Designing a nanobody against PTS fructose transporter subunit IIA

This site poses the problem of covering a mixed surface: a glycine-containing loop with few side chains to hold, beside helices where hydrophobic groups mingle with polar ones and a lysine. A binder must bury the former without stranding the latter. The target was subunit IIA of a PTS fructose transporter from Bacillota, and the binder was a nanobody, numbered sequentially along its chain. The complexes were modeled, so every structure and binding outcome here is a prediction, not a measurement.

Target sequence: MIGIILTGHAQFASGLTSSMHLLAGEVEQYAYVDFPAGMDQYDLLEKIKQAKEQLSDCKEWILLTDIVGGTPFKMSVLYSMQEEHVRVLTGTSLPLLLQMVLSRSTIKNTDELIQSSIKEAAGSMVEFHAKDYQ

Starting nanobody: QVQLQESGGGLVQPGGSLRLSCSASGSSISDYFLGWYRQALGKQRELVANILPDGNTSYIDSVKGRFTISRDNAKNMVYLQMNSLKPEDTAVYFCNAEYFDIKGGGRLYEYWGQGTQVTVSS

This is the structural model for those sequences.
């Protein structure tokens, strides 16, 4: 199973995790790490390492991050350069997180899981147009 | 494509202060990962401080409480305020900028200034 670790500013990770649990139930090989105000960049990196180590039954991991300009993204990229089989995404939404946790039971190839999950999440970002129901 | 130019280095007595400036041109630095590195004679270049687009900063232990990194996006400037300077702070200081180009396929670009000498000597 591909491990999933979610990290982001403040309660981004814990908040999305609470929504994901409501919608998808309990999931295995999943962890989250919040980045609160005042936390040091390298303390966050250490927490990300610890989260990955807790997912010991995995051989590949995907780190989901909130925004590209953020410390969670930078630390995740740094970690992926130090560790094999660690992949990093940014711009995480609840649809992206849901797609990842629900599809990894059937999609075992990491590249395929990433590509399909990004496609599905991007497709969920639409504007409702009232005239479509006239 | 950003071009970086440092200034503000010089000779200062122990306990003194200097403010290094890095002028950026060619692009706005607002989305850049910015840092100051230093290289003492015979040593490897080391990160001193960085400041990320989200405002988060980090410092090496030997400069914590004495050095402050900051940015002014409107002026396209990065600063390093150096207080309580010690002889071991003597080095060439380099401005560094990293850019993650999402539109260009996720490439990471790195840019360096030419460096400015800081000498702390009595």
């Amino acid at each position: 199973m591909i491990g999933i670790i979610l990290t982001g500013h403040a309660q981004f990770a814990s908040g999305l995790t609470s929504s994901m649990h409501l919608l998808a139930g309990e999931v295995e090989q999943y962890a989250y790490v919040d980045f609160p105000a005042g936390m040091d960049q390298y303390d966050l990196l250490e927490k990300i390492k610890q989260a990955k180590e807790q997912l010991s039954d995995c051989k590949e991991w995907i780190l989901l991050t909130d925004i590209v300009g953020g410390t969670p993204f930078k630390m995740s990229v740094l970690y992926s350069m130090q560790e094999e089989h660690v992949r990093v995404l940014t711009g995480t939404s609840l649809p992206l997180l849901l797609q990842m946790v629900l599809s990894r039971s059937t999609i075992k190839n990491t590249d395929e899981l990433i590509q399909s999950s990004i496609k599905e999440a991007a497709g969920s970002m639409v504007e409702f147009h009232a005239k479509d129901y006239q | 494509q950003v071009q970086l130019q440092e200034s503000g280095g010089g000779l200062v007595q122990p306990g003194g202060s200097l403010r290094l400036s890095c002028s950026a041109s060619g692009s706005s630095i607002s989305d850049y990962f910015l840092g100051w590195y230093r290289q003492a004679l015979g040593k490897q270049r080391e990160l001193v401080a960085n400041i990320l687009p989200d405002g988060n900063t980090s410092y090496i232990d030997s400069v914590k409480g004495r050095f402050t990194i900051s940015r002014d996006n409107a002026k396209n400037m990065v600063y390093l305020q150096m207080n309580s300077l010690k002889p071991e702070d003597t080095a060439v200081y380099f401005c560094n900028a990293e850019y993650f180009d999402i539109k260009g396929g996720g490439r990471l670009y790195e840019y360096w200034g030419q460096g400015t000498q800081v000498t702390v000597s009595s």

Trial 1. The mutation F33H replaced a phenylalanine in the binder's CDR1 that lay against target residues G69, F73 and K74. With F33H, the binder was predicted to grip the target far worse than the starting design. No reliable binding arrangement emerged. Histidine keeps a flat ring but is smaller and more polar, probably a poor match for these largely nonpolar contacts.

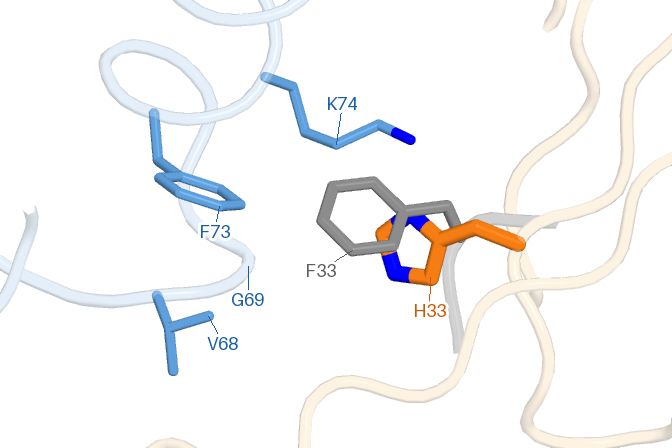
F33H near target V68, G69, F73 and K74, with the old side chain gray, the new one orange and target residues blue. These views use one predicted model apiece and draw its polar contacts as dashes; the text follows the consensus of the predictions, so the two can differ.

Trial 2. L52P changed a CDR2 leucine that rested on the target's T71 and K74. The variant was predicted to bind about as well as the starting design, which was retained. Proline only grazed G69 and T71, and the binder shifted. Its F33 traded F73 for G70, D54 traded packing on H9 and G70 for G69, and F100 reached K74. These gains may have offset the losses.

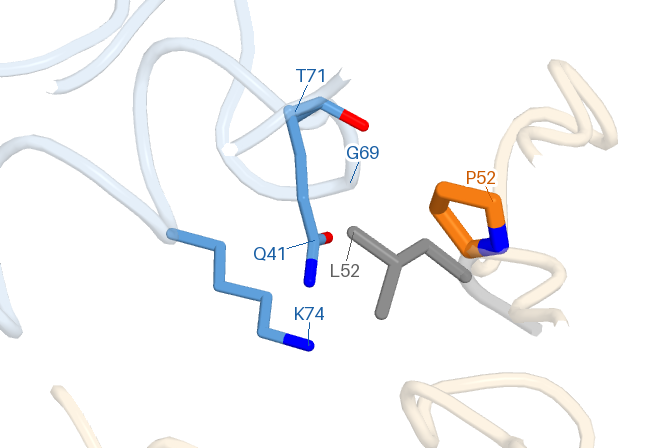
L52P with target Q41, G69, T71 and K74.

Trial 3. P53H altered the neighboring CDR2 proline, which sat against target G69. The complex was expected to form far less readily, and the starting design stayed. The model could not place the variant with confidence. Proline restrains the backbone and takes little room, so histidine may have loosened the loop or crowded the target.

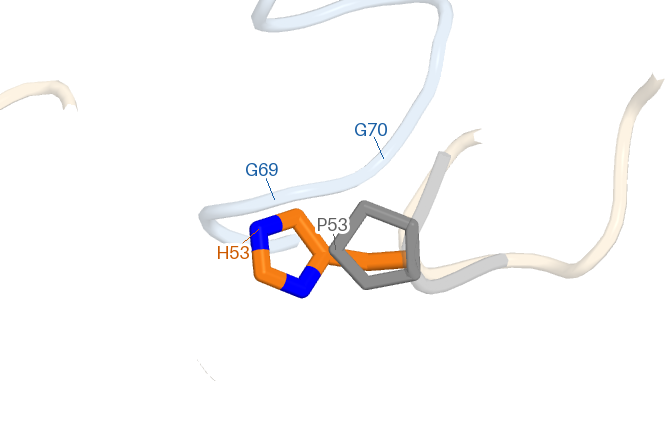
P53H beside target G69 and G70.

Trial 4. S58W exchanged a CDR2 serine that touched the target's Q41 and Y42. With tryptophan there, the modeled grip improved, and this became the best design so far. W58 lay against Y42, though no longer against Q41. Its broad ring probably buried more of the tyrosine than serine could.

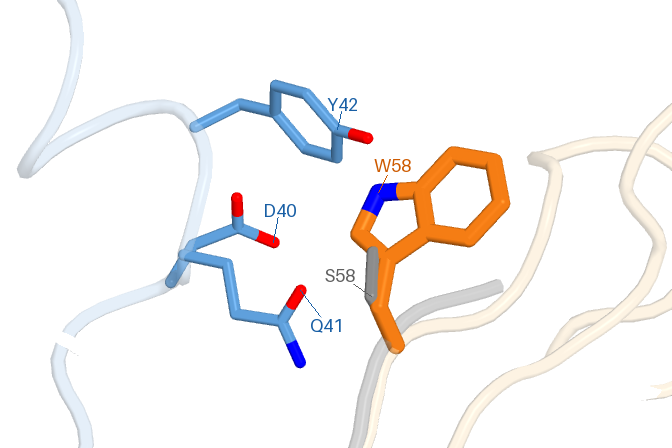
S58W with target D40, Q41 and Y42.

Trial 5. On the design carrying W58, F33I replaced the binder's ring over target G69, F73 and K74. The variant was a far worse predicted binder than the best design so far and was dropped. Its position on the target was uncertain. Isoleucine is hydrophobic but branched and not flat, suggesting that shape mattered here as well as polarity.

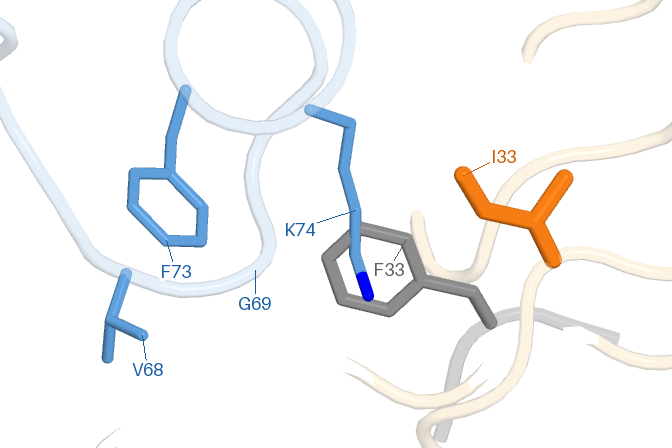
F33I near target V68, G69, F73 and K74.

Trial 6. I102V trimmed a CDR3 isoleucine that touched the target's V68. The complex was predicted to form more readily, so V102 joined W58 in the best design so far. Valine still touched V68. The slightly smaller side chain may have fitted more comfortably, but the unchanged contact did not explain the gain.

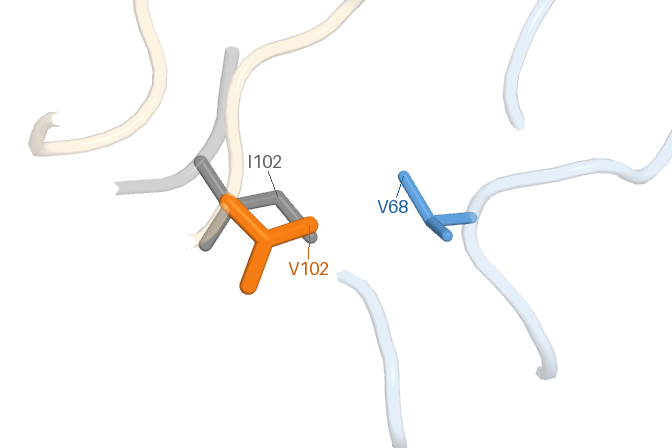
I102V beside target V68.

Trial 7. V102F put an aromatic ring in place of that binder valine against target V68. With V102F, the computed grip weakened, and valine was kept. F102 made no lasting contact with the target. Together with the preceding trial, this suggested that a compact side chain suited the spot better than extra hydrophobic bulk.

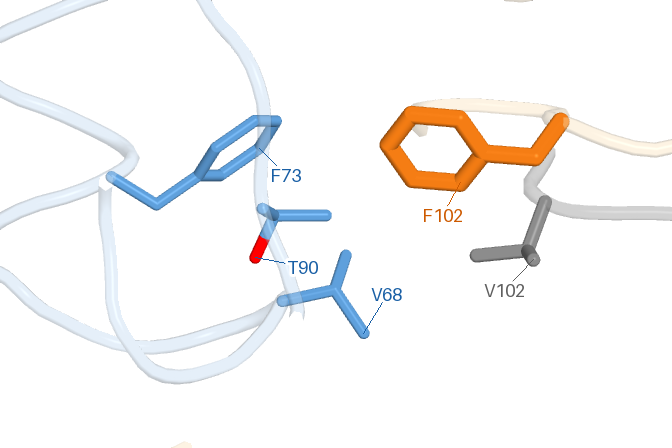
V102F with target V68, F73 and T90.

Trial 8. P53D substituted aspartate for the binder's proline against target G69. This variant was predicted to be a far worse binder than the best design so far, and was set aside. No dependable complex was obtained. Like histidine, aspartate gave up proline's backbone restraint, and it may also have brought an unpaired charge to the interface.

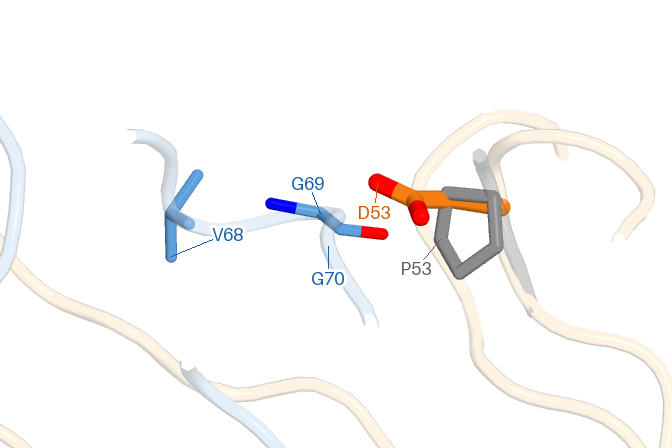
P53D laid onto the earlier design's pose, near target V68, G69 and G70.

Trial 9. L52I changed the binder's leucine, which by now touched target Q41 as well as T71 and K74. Complex formation was predicted to be far less favorable, so leucine stayed. The binder found no convincing placement. Isoleucine has leucine's size but branches next to the backbone, which may have disturbed the loop. Lost packing alone seemed an unlikely cause, since proline had been tolerated.

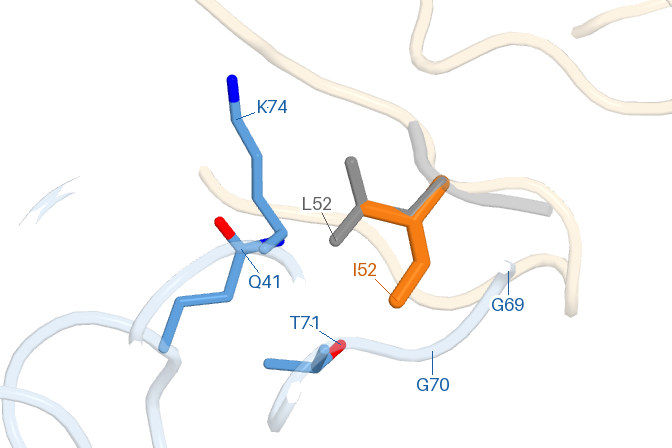
L52I laid onto the earlier design's pose, near target Q41, G69, G70, T71 and K74.

Trial 10. F33M placed methionine where the binder's phenylalanine met target G69, F73 and K74. With F33M, the expected grip was far weaker, and the mutation was discarded. The model settled on no trustworthy arrangement. A flexible hydrophobic chain apparently could not stand in for a rigid aromatic face.

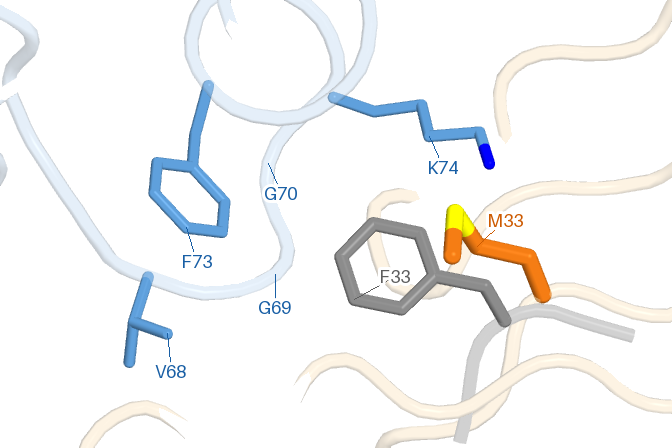
F33M with target V68, G69, G70, F73 and K74.

Trial 11. F33L exchanged the same binder ring, over target G69, F73 and K74, for leucine. The variant was computed to bind far worse than the best design so far, which stood. Its docking remained unresolved. Leucine branches at the same carbon as phenylalanine, but probably lacked the reach and flatness to cover this patch.

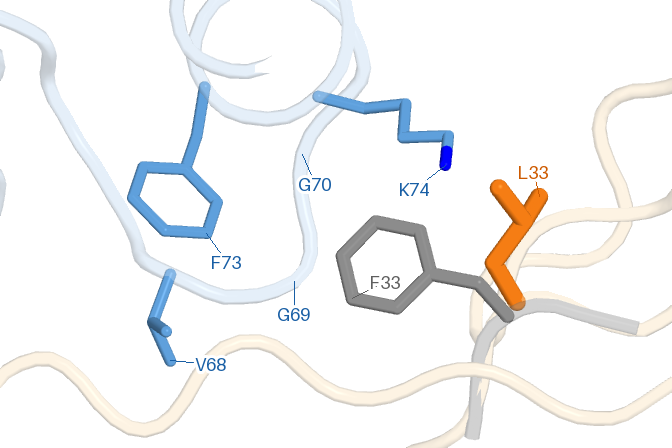
F33L laid onto the earlier design's pose, near target V68, G69, G70, F73 and K74.

Trial 12. F33T set threonine in place of the binder's phenylalanine against target G69, F73 and K74. The modeled complex formed far less readily, and F33 was retained. There was no reliable geometry to inspect. Small and polar, threonine presumably left uncovered much of the surface that the ring had buried.

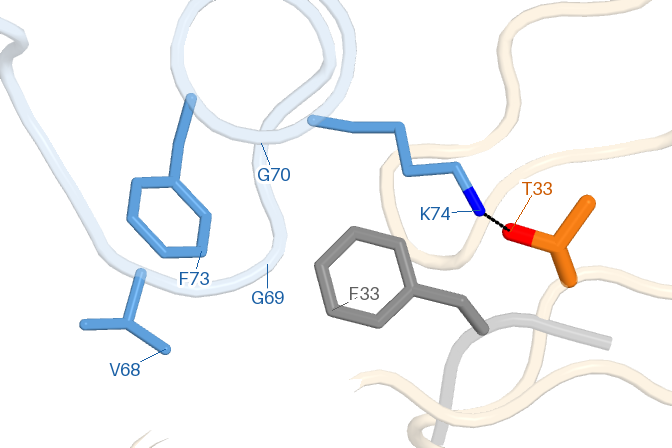
F33T with target V68, G69, G70, F73 and K74.

Trial 13. D54Y replaced a CDR2 aspartate that hydrogen-bonded to the target's H9 and T71, including the T71 backbone. It also lay against H9 and G70, and its own backbone bonded to that of G69. With D54Y, the predicted grip was worse, and aspartate was kept. Tyrosine rested on I67 and G69 without those hydrogen bonds. Binder L52 gained contact with G70, while N56 lost its bond to Q41. The new packing apparently only partly repaid the lost polar network.

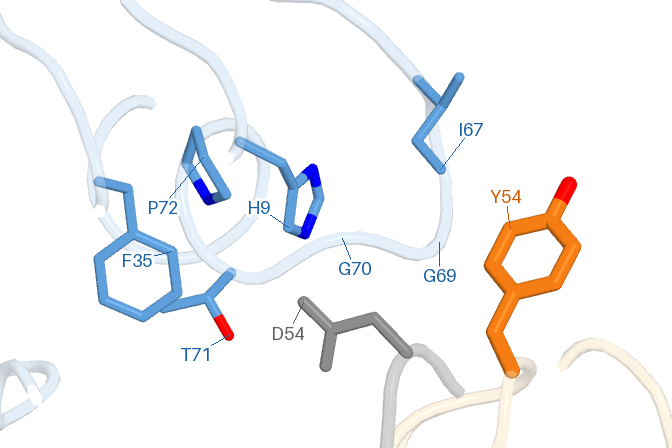
D54Y among target H9, F35, I67, G69, G70, T71 and P72.

Trial 14. D54S put serine in place of that binder aspartate, the hydrogen-bond partner of target H9, G69 and T71. The variant was a far worse predicted binder than the best design so far and was not kept. It could not be positioned confidently. A short hydroxyl side chain probably supplied neither the carboxylate's network nor tyrosine's compensating surface.

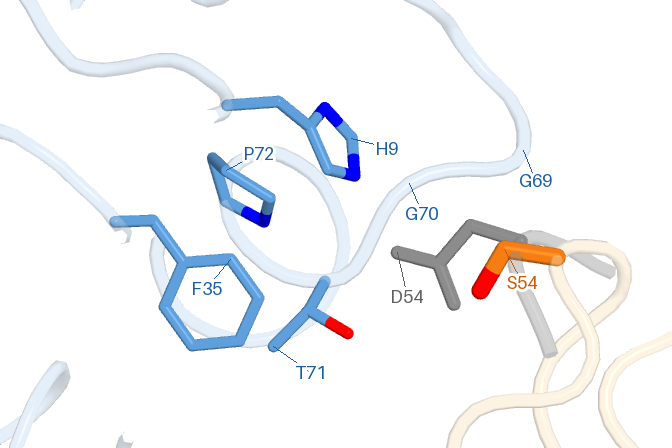
D54S laid onto the earlier design's pose, near target H9, F35, G69, G70, T71 and P72.

Trial 15. L52F enlarged the binder's leucine against target Q41, T71 and K74. The complex was expected to form more readily, and F52 joined W58 and V102 in the best design so far. The ring kept the same partners, and binder N56 gained packing against T71. Phenylalanine may have filled the space more fully while avoiding isoleucine's branch beside the backbone.

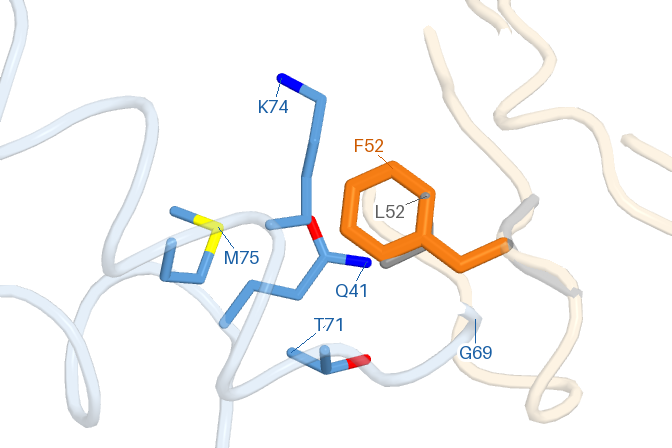
L52F with target Q41, G69, T71, K74 and M75.

Trial 16. P53I replaced the binder's proline against target G69 with isoleucine. With P53I, the modeled grip was far worse, so proline stayed. I53 still touched G69 and even made a backbone hydrogen bond to it, so the contacts did not explain the loss. That histidine, aspartate and isoleucine all fared poorly pointed to proline's control of loop shape.

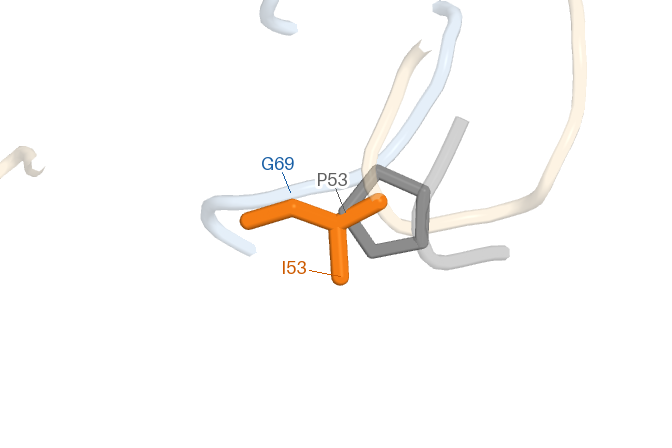
P53I beside target G69.

Trial 17. R107E reversed the charge of a CDR3 arginine that had no persistent contact with the target. The variant was predicted to be a better binder than the best design so far and took its place. E107 also stayed clear of the target. Longer-range electrostatics or a change in CDR3 conformation might have contributed, but the contacts offered no explanation.

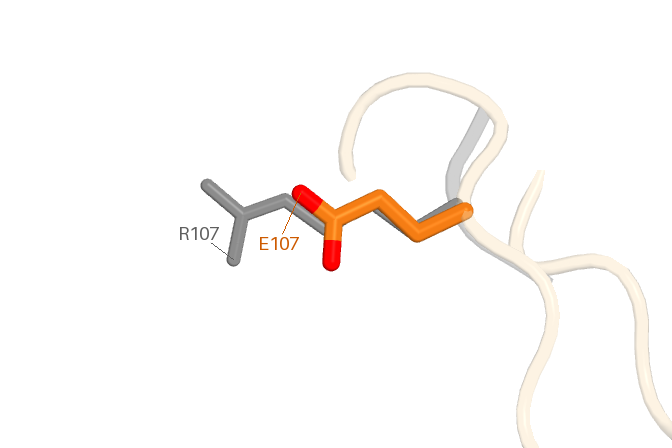
R107E, with no target residue close enough to be drawn.

Trial 18. E98D shortened the binder's CDR3 glutamate, which formed a salt bridge with target K74. The complex was predicted to form far less readily, and glutamate was retained. No credible bound arrangement was found. Aspartate kept the charge but was one methylene shorter, probably too short to meet the lysine properly.

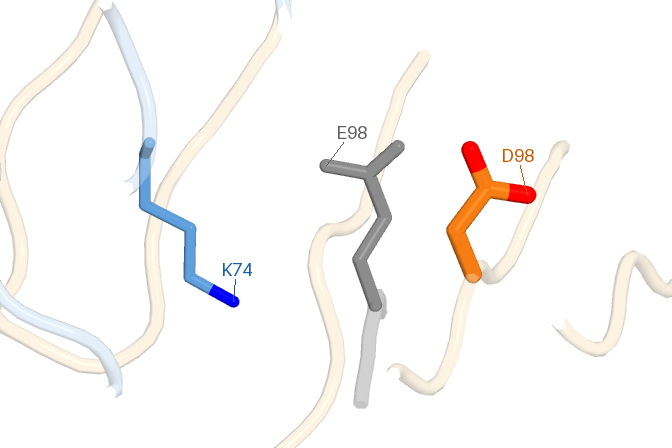
E98D beside target K74.

The best design overall carried L52F, S58W, I102V and R107E. It was predicted to bind far better than the starting nanobody, with a confidently modeled interface.

Final nanobody: QVQLQESGGGLVQPGGSLRLSCSASGSSISDYFLGWYRQALGKQRELVANIFPDGNTWYIDSVKGRFTISRDNAKNMVYLQMNSLKPEDTAVYFCNAEYFDVKGGGELYEYWGQGTQVTVSS

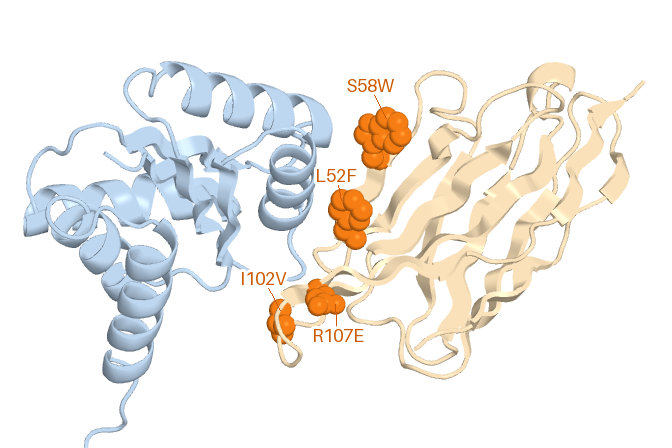
The whole final complex, with the target pale blue, the binder pale orange and side chains that differ from the start as orange spheres.

For this target, the predictions favored a polar anchor with aromatic packing nearby. The anchor was binder D54, hydrogen-bonded to target H9, G69 and T71, beside a rigid P53 against G69. Binder E98 supplied a carboxylate long enough to reach target K74. Binder N50 and N56 bonded to Q41, and F100 lay on F73, K74 and V77, though these positions were never varied.

Among the binder's packing positions, the predictions favored phenylalanine at 33, over target G69 and K74, and at 52, over Q41, T71, K74 and M75. They favored tryptophan at 58, which in the final model covered Q41 and Y42 and hydrogen-bonded to D40, and a compact valine at 102 against V68. Glutamate was preferred to arginine at 107, for reasons that remained unclear.

The predictions argued against replacing binder F33, P53 or D54, shortening E98, placing isoleucine at 52 or adding bulk at 102. Even swaps that looked conservative could be costly, so side-chain length and shape deserved as much attention as chemical class.